Side-chain changes in a nanobody designed against RuvC

An alanine, set among much longer charged side chains on a helix, marked the site studied here on the crossover junction endodeoxyribonuclease RuvC of Azorhizobium caulinodans. A second helix and nearby loop and strand residues completed the surface. The binder was a nanobody of 123 residues. Every structure and every shift in binding described here was predicted by computation, and none was measured.

Target sequence: MTNGMIRIIGLDPGLRRTGWGVIEAQGTRLTYVACGTILPPENAPMAERLAELHRGLAEVLARHAPDEAAVEETFVNMNPSSTLKLGQARGVVMLAPAQAGLSVAEYAPLLVKKTVVGAGRAEKAQIRMMIGVLLPKATPQTEDAADALAVAVTHAHHRGPAALRRAAL

Starting nanobody sequence: EVQLLESGGGEVQPGGSLRLSCAASGFIISSVYMSWYRQAPGKQREWVSTITFYGDTFYAESVKGRFTISRDNAKNTLYLQMSSLRAEDTAVYYCATRLRREQVRGGPDGDYWGQGTLVTVKP

The two are predicted to dock like this:
């Protein structure tokens, strides 16, 4: 019996592409489980795109049965239209794991970069490289999947009792 | 106390059909995701199908088109209708769910499993 083992899904919201990554954490040990990208139809009305995003997430959650979810926080940018669309997608990304009974934690992009690379101004290539080091069996096919795994790793380091236990050592 | 009691397993010829049932108590089946898993001799447990509380259904590729998950909310019972059965479908089948503390009376958060029902498809 393995006390303290949890399965974490990390999520990188996007209307065109939403990345997901699943890992297992036991103390400081991280194990890759799976990752991928959800691609809602680009030529469909917004409501249909959001419904397909939700359905794709529900299937991932059913298939991999994670214990906890983590989502990257979004900053408002200078383009109001793209900010609104990302917010709509992010709403669905938050809703799906909550409906599956999971706690949903949010992490700032800066914290994700600091956790994975050790620096707040990390390039995507550095993040992808560090995912390979931290999760040796991970083979993300997209940057969205790699980013989602980075969110999951961040959650593993910052979640409640496990994070508190590591700090005490 | 949460209980999941599977039934309906048995022996069947190739191409045959069976209906599995999972009677649930201690929580409301229509408020959570419900899943079927199976474990063949000498293999790891594998996911078969899930129904969400709002009625979406998902299937492992190996069973799509042959199995149908459903539920009867009045009876608090989950079903798996299996058709076109093959030797590869021989396994112990389990129903399972993940519950949060607010969804159980007196139980912890986590995964809950039935004891399983054996399905044998003769060669």
């Amino acid at each position: 019996m393995t006390n303290g083992m949890i399965r974490i899904i990390g999520l990188d919201p996007g209307l065109r592409r939403t990345g997901w990554g699943v890992i297992e954490a036991q103390g400081t040990r991280l194990t890759y489980v799976a990752c991928g990208t959800i691609l809602p139809p680009e030529n469909a009305p917004m409501a249909e795109r959001l419904a397909e995003l939700h359905r794709g997430l529900a299937e991932v959650l059913a298939r991999h049965a994670p214990d906890e979810a983590a989502v990257e926080e979004t900053f408002v940018n200078m383009n109001p239209s793209s900010t609104l669309k990302l917010g709509q997608a992010r709403g669905v990304v938050m809703l799906a794991p909550a409906q599956a009974g999971l706690s949903v934690a949010e992490y700032a992009p800066l914290l994700v970069k600091k956790t994975v690379v050790g620096a707040g101004r990390a390039e995507k290539a550095q993040i992808r490289m560090m995912i390979g080091v931290l999760l040796p069996k991970a083979t993300p096919q997209t940057e969205d999947a790699a980013d989602a795994l980075a969110v999951a790793v961040t959650h593993a380091h910052h979640r409640g009792p496990a994070a508190l236990r590591r700090a005490a050592l | 106390e949460v209980q999941l009691l599977e039934s309906g397993g048995g022996e069947v010829q190739p191409g045959g059909s069976l209906r599995l049932s999972c009677a649930a108590s201690g929580f409301i089946i229509s408020s959570v995701y419900m899943s079927w898993y199976r474990q063949a001799p000498g293999k790891q447990r594998e996911w078969v199908s899930t129904i969400t509380f709002y009625g979406d259904t998902f299937y492992a590729e190996s069973v799509k088109g042959r199995f149908t998950i459903s539920r009867d909310n009045a009876k608090n019972t989950l079903y798996l209708q299996m058709s076109s059965l093959r030797a590869e479908d021989t396994a112990v089948y389990y129903c399972a769910t993940r519950l949060r503390r607010e969804q159980v009376r007196g139980g912890p958060d986590g995964d809950y499993w039935g004891q399983g029902t054996l399905v044998t498809v003769k060669p």

Residues were numbered sequentially along each chain, without an antibody numbering scheme. In the starting model the alanine, target A62, lay against binder T50 in CDR2 and binder W47 in the framework, the latter also reaching target R63. Binder F58 rested farther along the same helix, while binder Y33 and F53 met target A100 and Q99, respectively. Salt bridges joined binder D56 to target R55 and binder R98 to target D67. Each trial applied changes to the running best, initially this starting nanobody, and was compared with it.

Trial 1. With Y33->L/D56->N, predicted affinity fell sharply. Y33 in CDR1 had lain against target A100, and D56 in CDR2 had paired with target R55. The variant lacked both the aromatic ring and the negative charge, and it could not be placed reliably on the target. This trial alone did not separate the two losses.

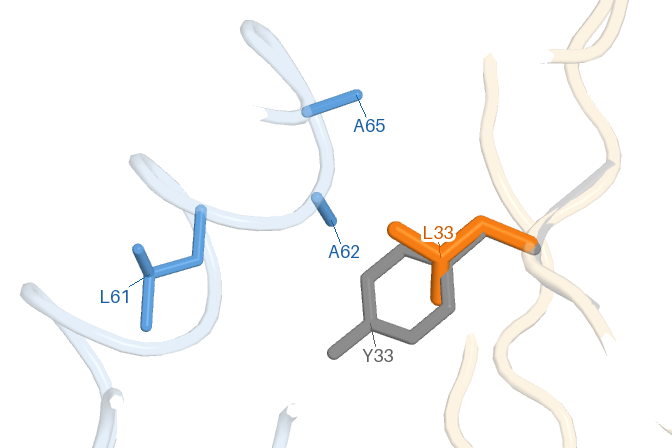
Y33->L near target L61, A62 and A65, with the old binder laid onto the new pose, the old side chain in gray, the new one in orange and target residues in blue. Throughout, dashed lines are the polar contacts of just the one model drawn; a bond that most other predictions lack is treated as absent in the text.

Trial 2. The CDR2 change F58->H ranked worse. Phenylalanine had covered target R55, A58 and E59, whereas histidine met A58, E59 and A62 in a shifted pose. Binder Y37 and T50 gained hydrogen bonds to the target backbone, but binder F53 left target Q99 and binder R100 left target G101. A smaller, more polar ring probably made a poorer cover for this stretch of helix.

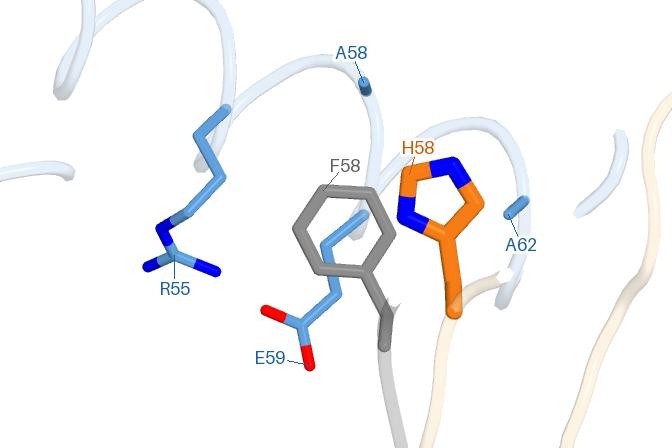
F58->H beside target R55, A58, E59 and A62.

Trial 3. F58->Q was strongly disfavored by the calculation. No dependable pose emerged once a flexible amide replaced the ring. Although target R55 and E59 carried charged tips, their hydrocarbon stems and the methyl group of target A58 offered a nonpolar surface, which glutamine plausibly matched less well.

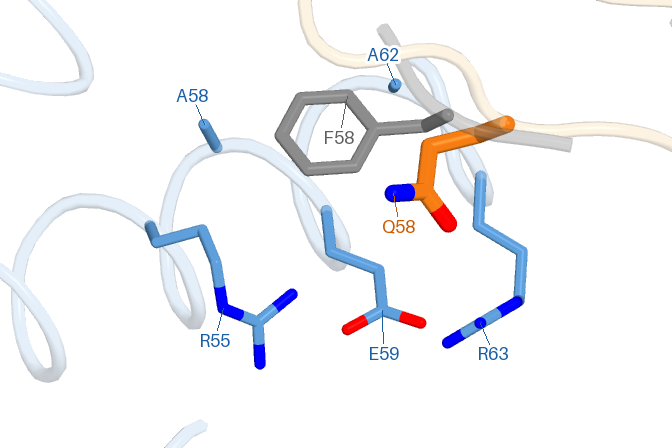
F58->Q with target R55, A58, E59, A62 and R63.

Trial 4. The F58->Y variant underperformed by a wide margin in silico. Tyrosine kept the ring that had rested on the target helix and added only a hydroxyl, yet the binding geometry became uncertain. The hydroxyl may have been hard to accommodate, though there were no trustworthy contacts to show why.

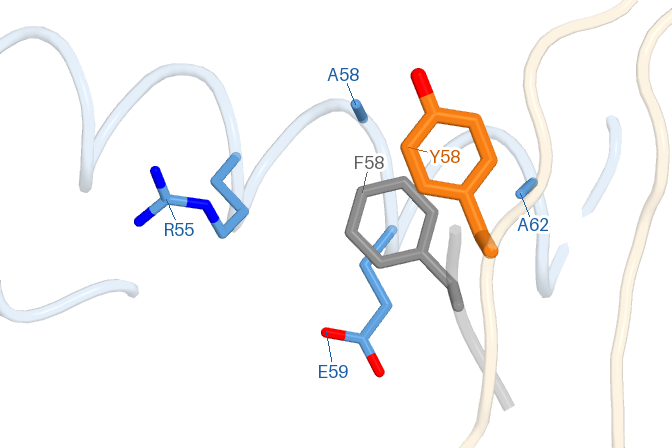
F58->Y alongside target R55, A58, E59 and A62.

Trial 5. Made alone, Y33->L ranked far worse. The tyrosine that had touched target A100 was gone, and the model again settled on no convincing arrangement. This change was thus sufficient for a loss like that in trial 1, which left the value of the binder's D56 salt bridge unresolved.

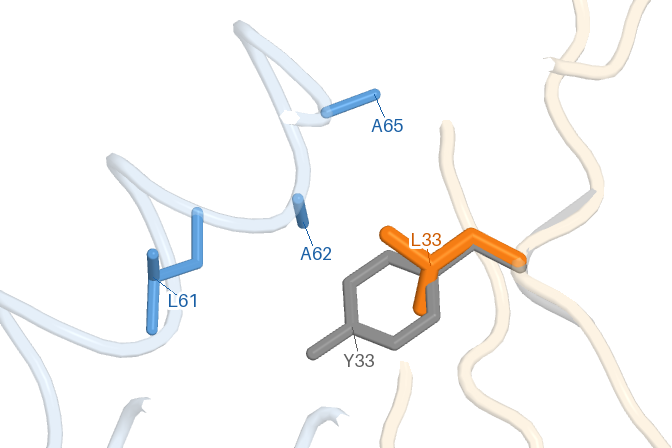
Y33->L near target L61, A62 and A65, with the old binder superimposed on the new pose.

Trial 6. Predicted affinity decreased steeply with Y54->I/F58->K. Binder Y54 in CDR2 had leaned on target H54, and binder F58 on the helix beyond it, but their replacements could not be located with confidence. Lysine could have been repelled by target R55, although its effect could not be separated from that of the isoleucine.

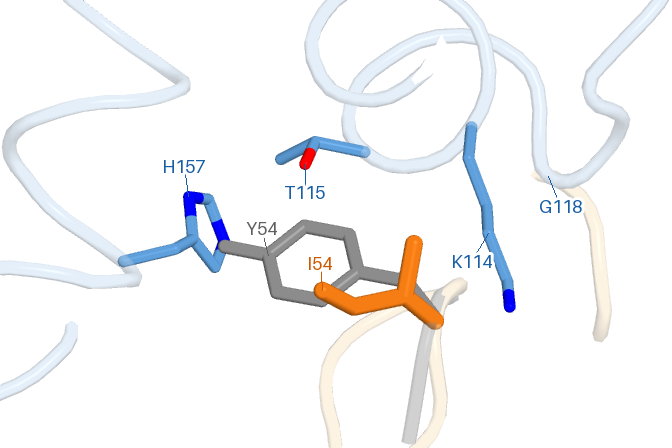
Y54->I with target K114, T115, G118 and H157, the old binder overlaid on the new pose.

Trial 7. The pair Y33->F/F58->Y ranked worse. Binder F33 kept the contact with target A100 and added A62, while binder Y58 lay over target A58, E59 and A62. The pose shifted, taking binder R100 away from target G101 and bringing binder R98 near the like charge of target R7. The loss was milder than with F58->Y alone, suggesting that the residue at position 33 influenced what position 58 could accommodate.

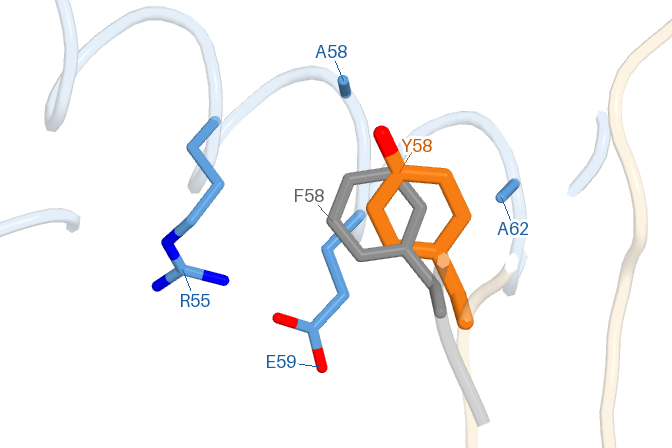
F58->Y shown with target R55, A58, E59 and A62.

Trial 8. The calculation heavily disfavored D56->N/F58->Y. The changes removed the charge facing target R55 and added a hydroxyl to the nearby ring, and no reliable complex was obtained. Because F58->Y had done comparable damage alone, little could be concluded about asparagine except that it offered no rescue.

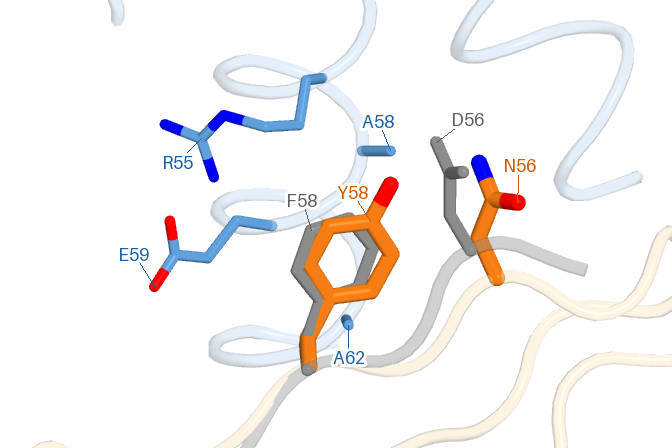
D56->N/F58->Y near target R55, A58, E59 and A62.

Trial 9. Y33->F/R98->N underperformed in silico. Binder F33 still touched target A100, but position 98 in CDR3 exchanged its packing and salt bridge with target D67 for a hydrogen bond to target R165. Binder R100 also bonded to the backbone of R165, which brought positive charges close together. Losing the salt bridge was a plausible cause, although neither change was tested alone.

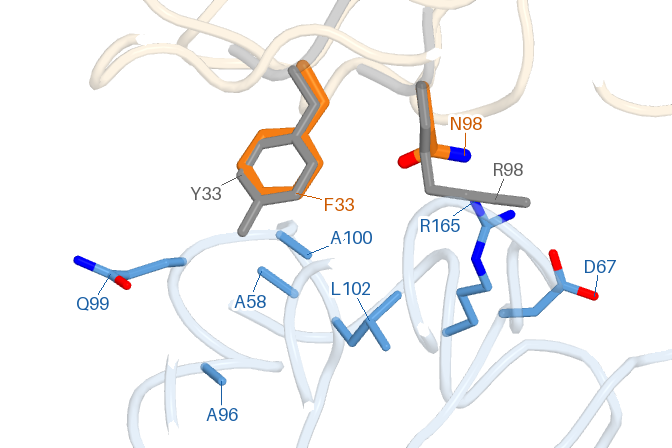
Y33->F/R98->N among target residues including D67, Q99, A100 and R165.

Trial 10. Predicted affinity fell with Y33->V. Where tyrosine had rested on target A100, the short valine only grazed target Q99. Binder Y54 gained a hydrogen bond to Q99, but binder R100 lost its bond to the target G101 backbone, and binder K64 approached the positive target R63. Together with the leucine result, this suggested that branched aliphatic groups could not supply the reach or flat face of the ring.

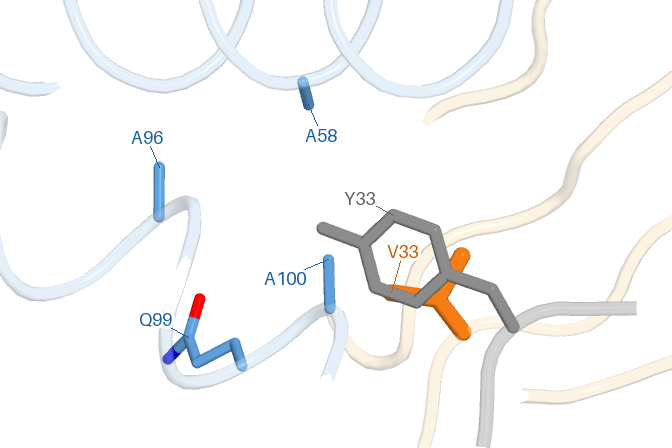
Y33->V with target A58, A96, Q99 and A100.

Trial 11. T57->E left predicted affinity essentially unchanged. This CDR2 threonine had only brushed target R55, and glutamate found no lasting partner despite its complementary charge. Elsewhere, gains such as a hydrogen bond between binder Y54 and target H54 came with losses such as the contact between binder F58 and target R55. The change was not kept.

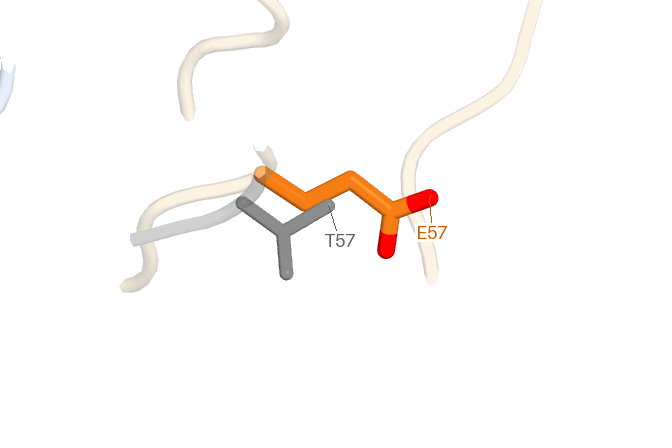
T57->E, with no target residue close enough to be drawn.

Trial 12. Y54->N/F58->N was disfavored by the calculation. Binder N54 formed a hydrogen bond to the backbone of target Q99 in place of the old packing on target H54, while binder N58 touched only target A62. In the shifted pose, binder Y33 also lost target A100. Small amides apparently failed to replace the surface covered by the rings, though the share of each was unknown.

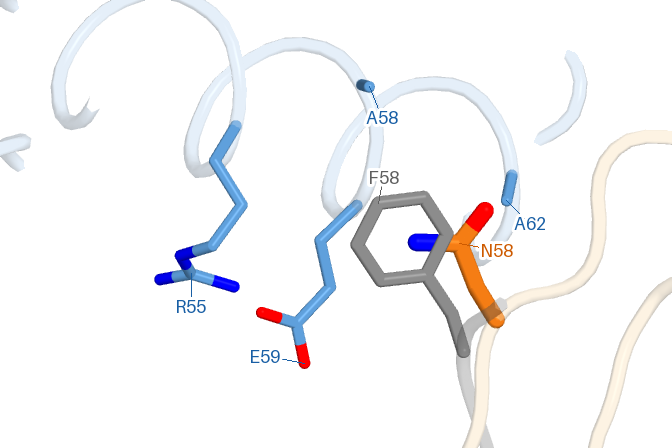
F58->N next to target R55, A58, E59 and A62.

Trial 13. The F58->W variant ranked about level with the running best. Tryptophan retained target R55, A58 and E59 and extended to A62, whose backbone gained a hydrogen bond with binder T50. The accompanying shift drew binder Y33 off target A100 and binder F53 off target Q99. A large, mostly nonpolar ring thus seemed tolerable, with gains and losses roughly cancelling, and the starting design remained the running best.

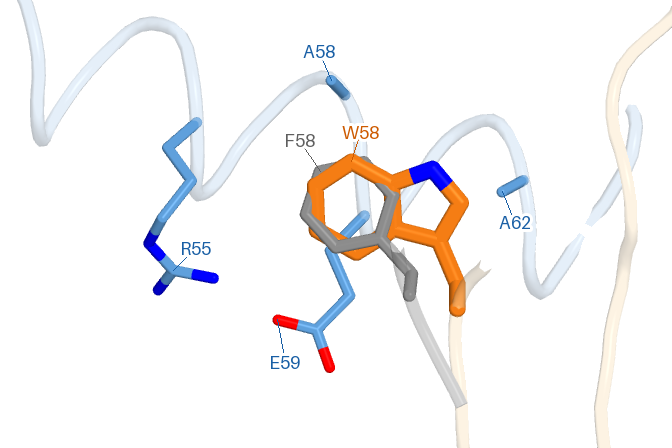
F58->W beside target R55, A58, E59 and A62.

Trial 14. With Y54->G/Q103->H, predicted affinity rose, and the variant became the running best. Glycine gave up the contact with target H54, and position 103 in CDR3 had no persistent target contact before or after. The binder settled differently, with Y37 and T50 forming hydrogen bonds to the backbone of target R63 and A62, respectively. Binder F53 moved from target Q99 to A100, while binder F58 left target R55 and binder R100 lost its bond to target G101. Removing the bulky tyrosine may have eased this fit, but the changes were not separated, and similar shifts had appeared in variants that ranked worse.

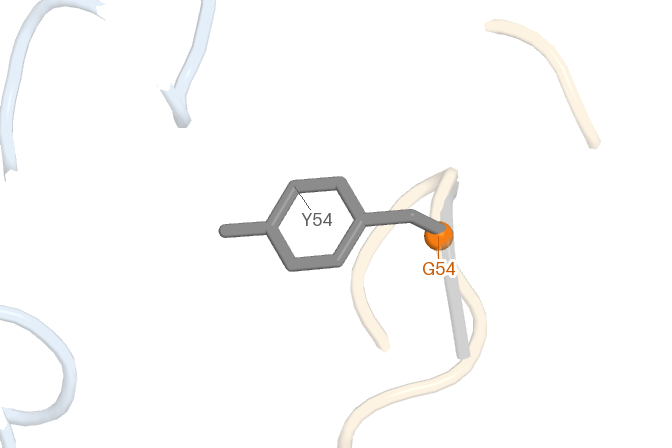
Y54->G with the old binder laid onto the new pose and no target residue near enough to be drawn.

Trial 15. Y33->L/V104->L ranked worse than the new running best. Binder Y33 had by now spanned target A62 and A100, whereas leucine touched A62 and A65 and no longer reached A100. Position 104 in CDR3 stayed without a stable partner, although binder P108 gained contacts with target M1 and N3. The result fitted the earlier preference for a ring at position 33 without excluding an effect of V104->L.

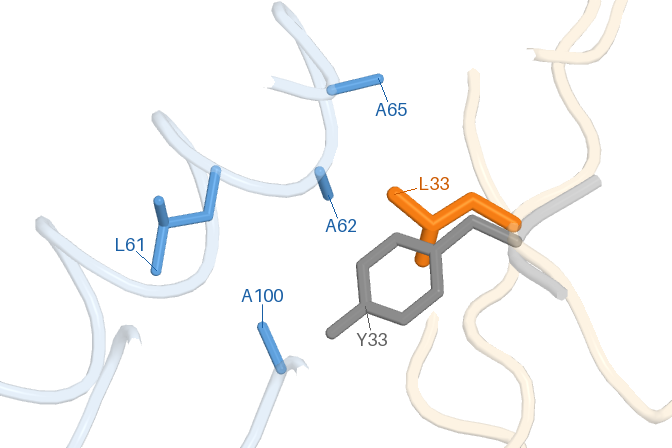
Y33->L with target L61, A62, A65 and A100.

Trial 16. F58->I produced a large decrease in predicted affinity. Isoleucine touched the same target residues as phenylalanine, A58, E59 and A62. However, binder T50 lost its hydrogen bond to the target A62 backbone, binder R100 came away from target D67, and binder K64 neared the like charge of target R55. Hydrophobicity alone appeared insufficient, perhaps because a branched side chain seated the surrounding residues differently from a flat ring.

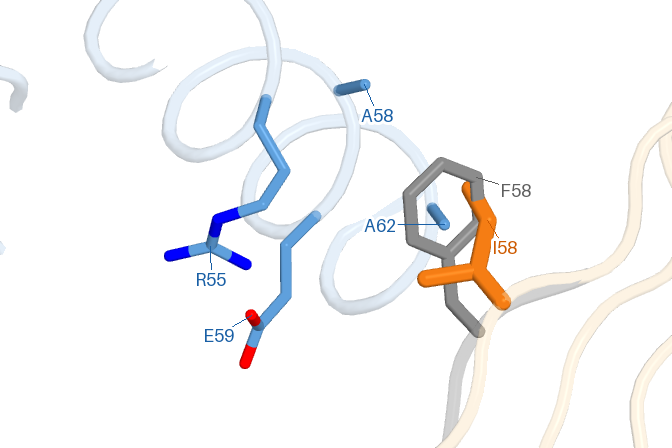
F58->I alongside target R55, A58, E59 and A62.

Trial 17. D109->P outperformed the running best in silico and was carried forward. This CDR3 aspartate had made glancing contact with target T2 and N3, and proline only skimmed target M1. Binder R100 regained its hydrogen bond to the target G101 backbone while ceasing to lie against target D67. With so little direct contact, the benefit may have come from restricting the loop or from removing a negative charge.

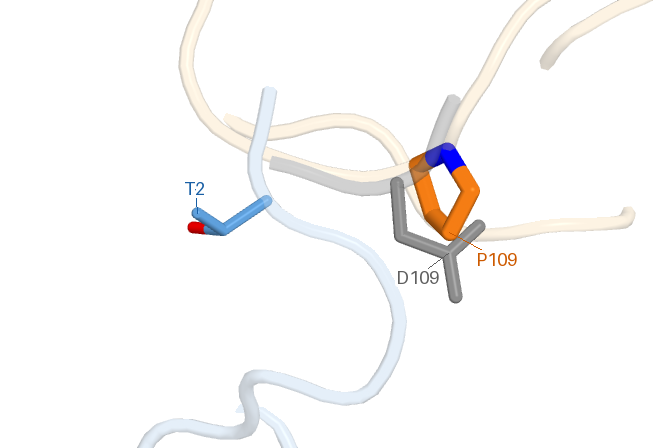
D109->P near target T2.

Trial 18. After the CDR1 change I29->F, predicted affinity increased slightly, and the change was retained. Neither side chain held a steady contact with the target, although binder R100 recovered its packing against target D67. The contacts did not explain how position 29 acted, and any effect was presumably indirect.

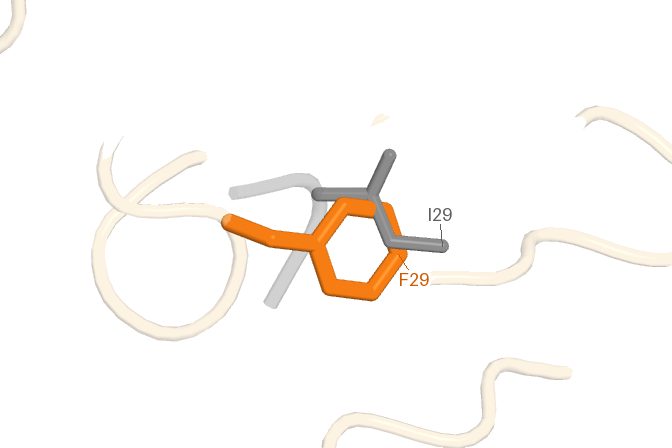
I29->F, with no target residue within drawing distance.

Trial 19. The combination T50->W/R100->S ranked far worse. Binder T50 had fitted against target A62 and bonded to its backbone, while binder R100 had linked target D67 and G101. The variant yielded no credible pose. Tryptophan may have been too bulky for the close approach to A62, and serine too short to replace arginine, but either change could have accounted for the loss.

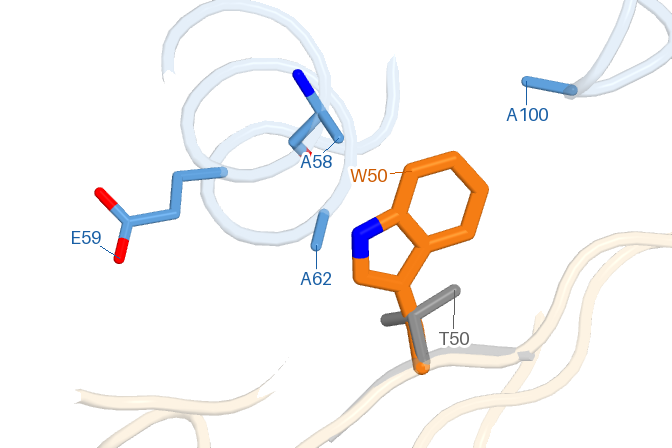
T50->W near target A58, E59, A62 and A100, with the old binder superimposed on the new pose.

The best design overall came from trial 18 and carried I29->F/Y54->G/Q103->H/D109->P. It ranked far better than the start, and its interface was predicted with confidence.

Final nanobody sequence: EVQLLESGGGEVQPGGSLRLSCAASGFIFSSVYMSWYRQAPGKQREWVSTITFGGDTFYAESVKGRFTISRDNAKNTLYLQMSSLRAEDTAVYYCATRLRREHVRGGPPGDYWGQGTLVTVKP

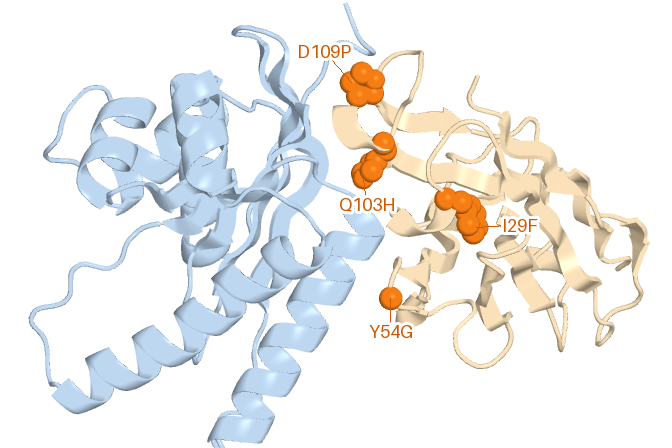
The whole final complex, with the target in pale blue, the binder in pale orange and the side chains that differ from the start as orange spheres.

The predictions favored a binder that covered the target's small alanines with aromatic rings. In the final model, binder F58 lay over target A58, E59 and A62, binder Y33 spanned target A62 and A100, and binder F53 also met A100. Binder W47 rested on target R63, and the small hydroxyl-bearing T50 bonded to the target A62 backbone. Charged CDR3 residues completed the interface: R98 formed a salt bridge with target D67, R100 touched D67 and bonded to the target G101 backbone, and D111 paired with target R7, possibly offsetting the closeness of R7 to binder R98. Support for binder positions 47, 53 and 111 came only from modelled contacts, and positions 50, 98 and 100 were changed only in paired trials.

For this target, the calculations favored tyrosine at binder position 33 and phenylalanine at 58, with tryptophan tolerated at 58 in the starting design. They disfavored leucine or valine at 33, polar or branched replacements at 58 (even tyrosine), and the combinations that enlarged T50 or removed R98 or R100. Around that core, they favored glycine at 54 together with histidine at 103, proline at 109 and, slightly, phenylalanine at 29, all residues that made little or no direct contact with the target.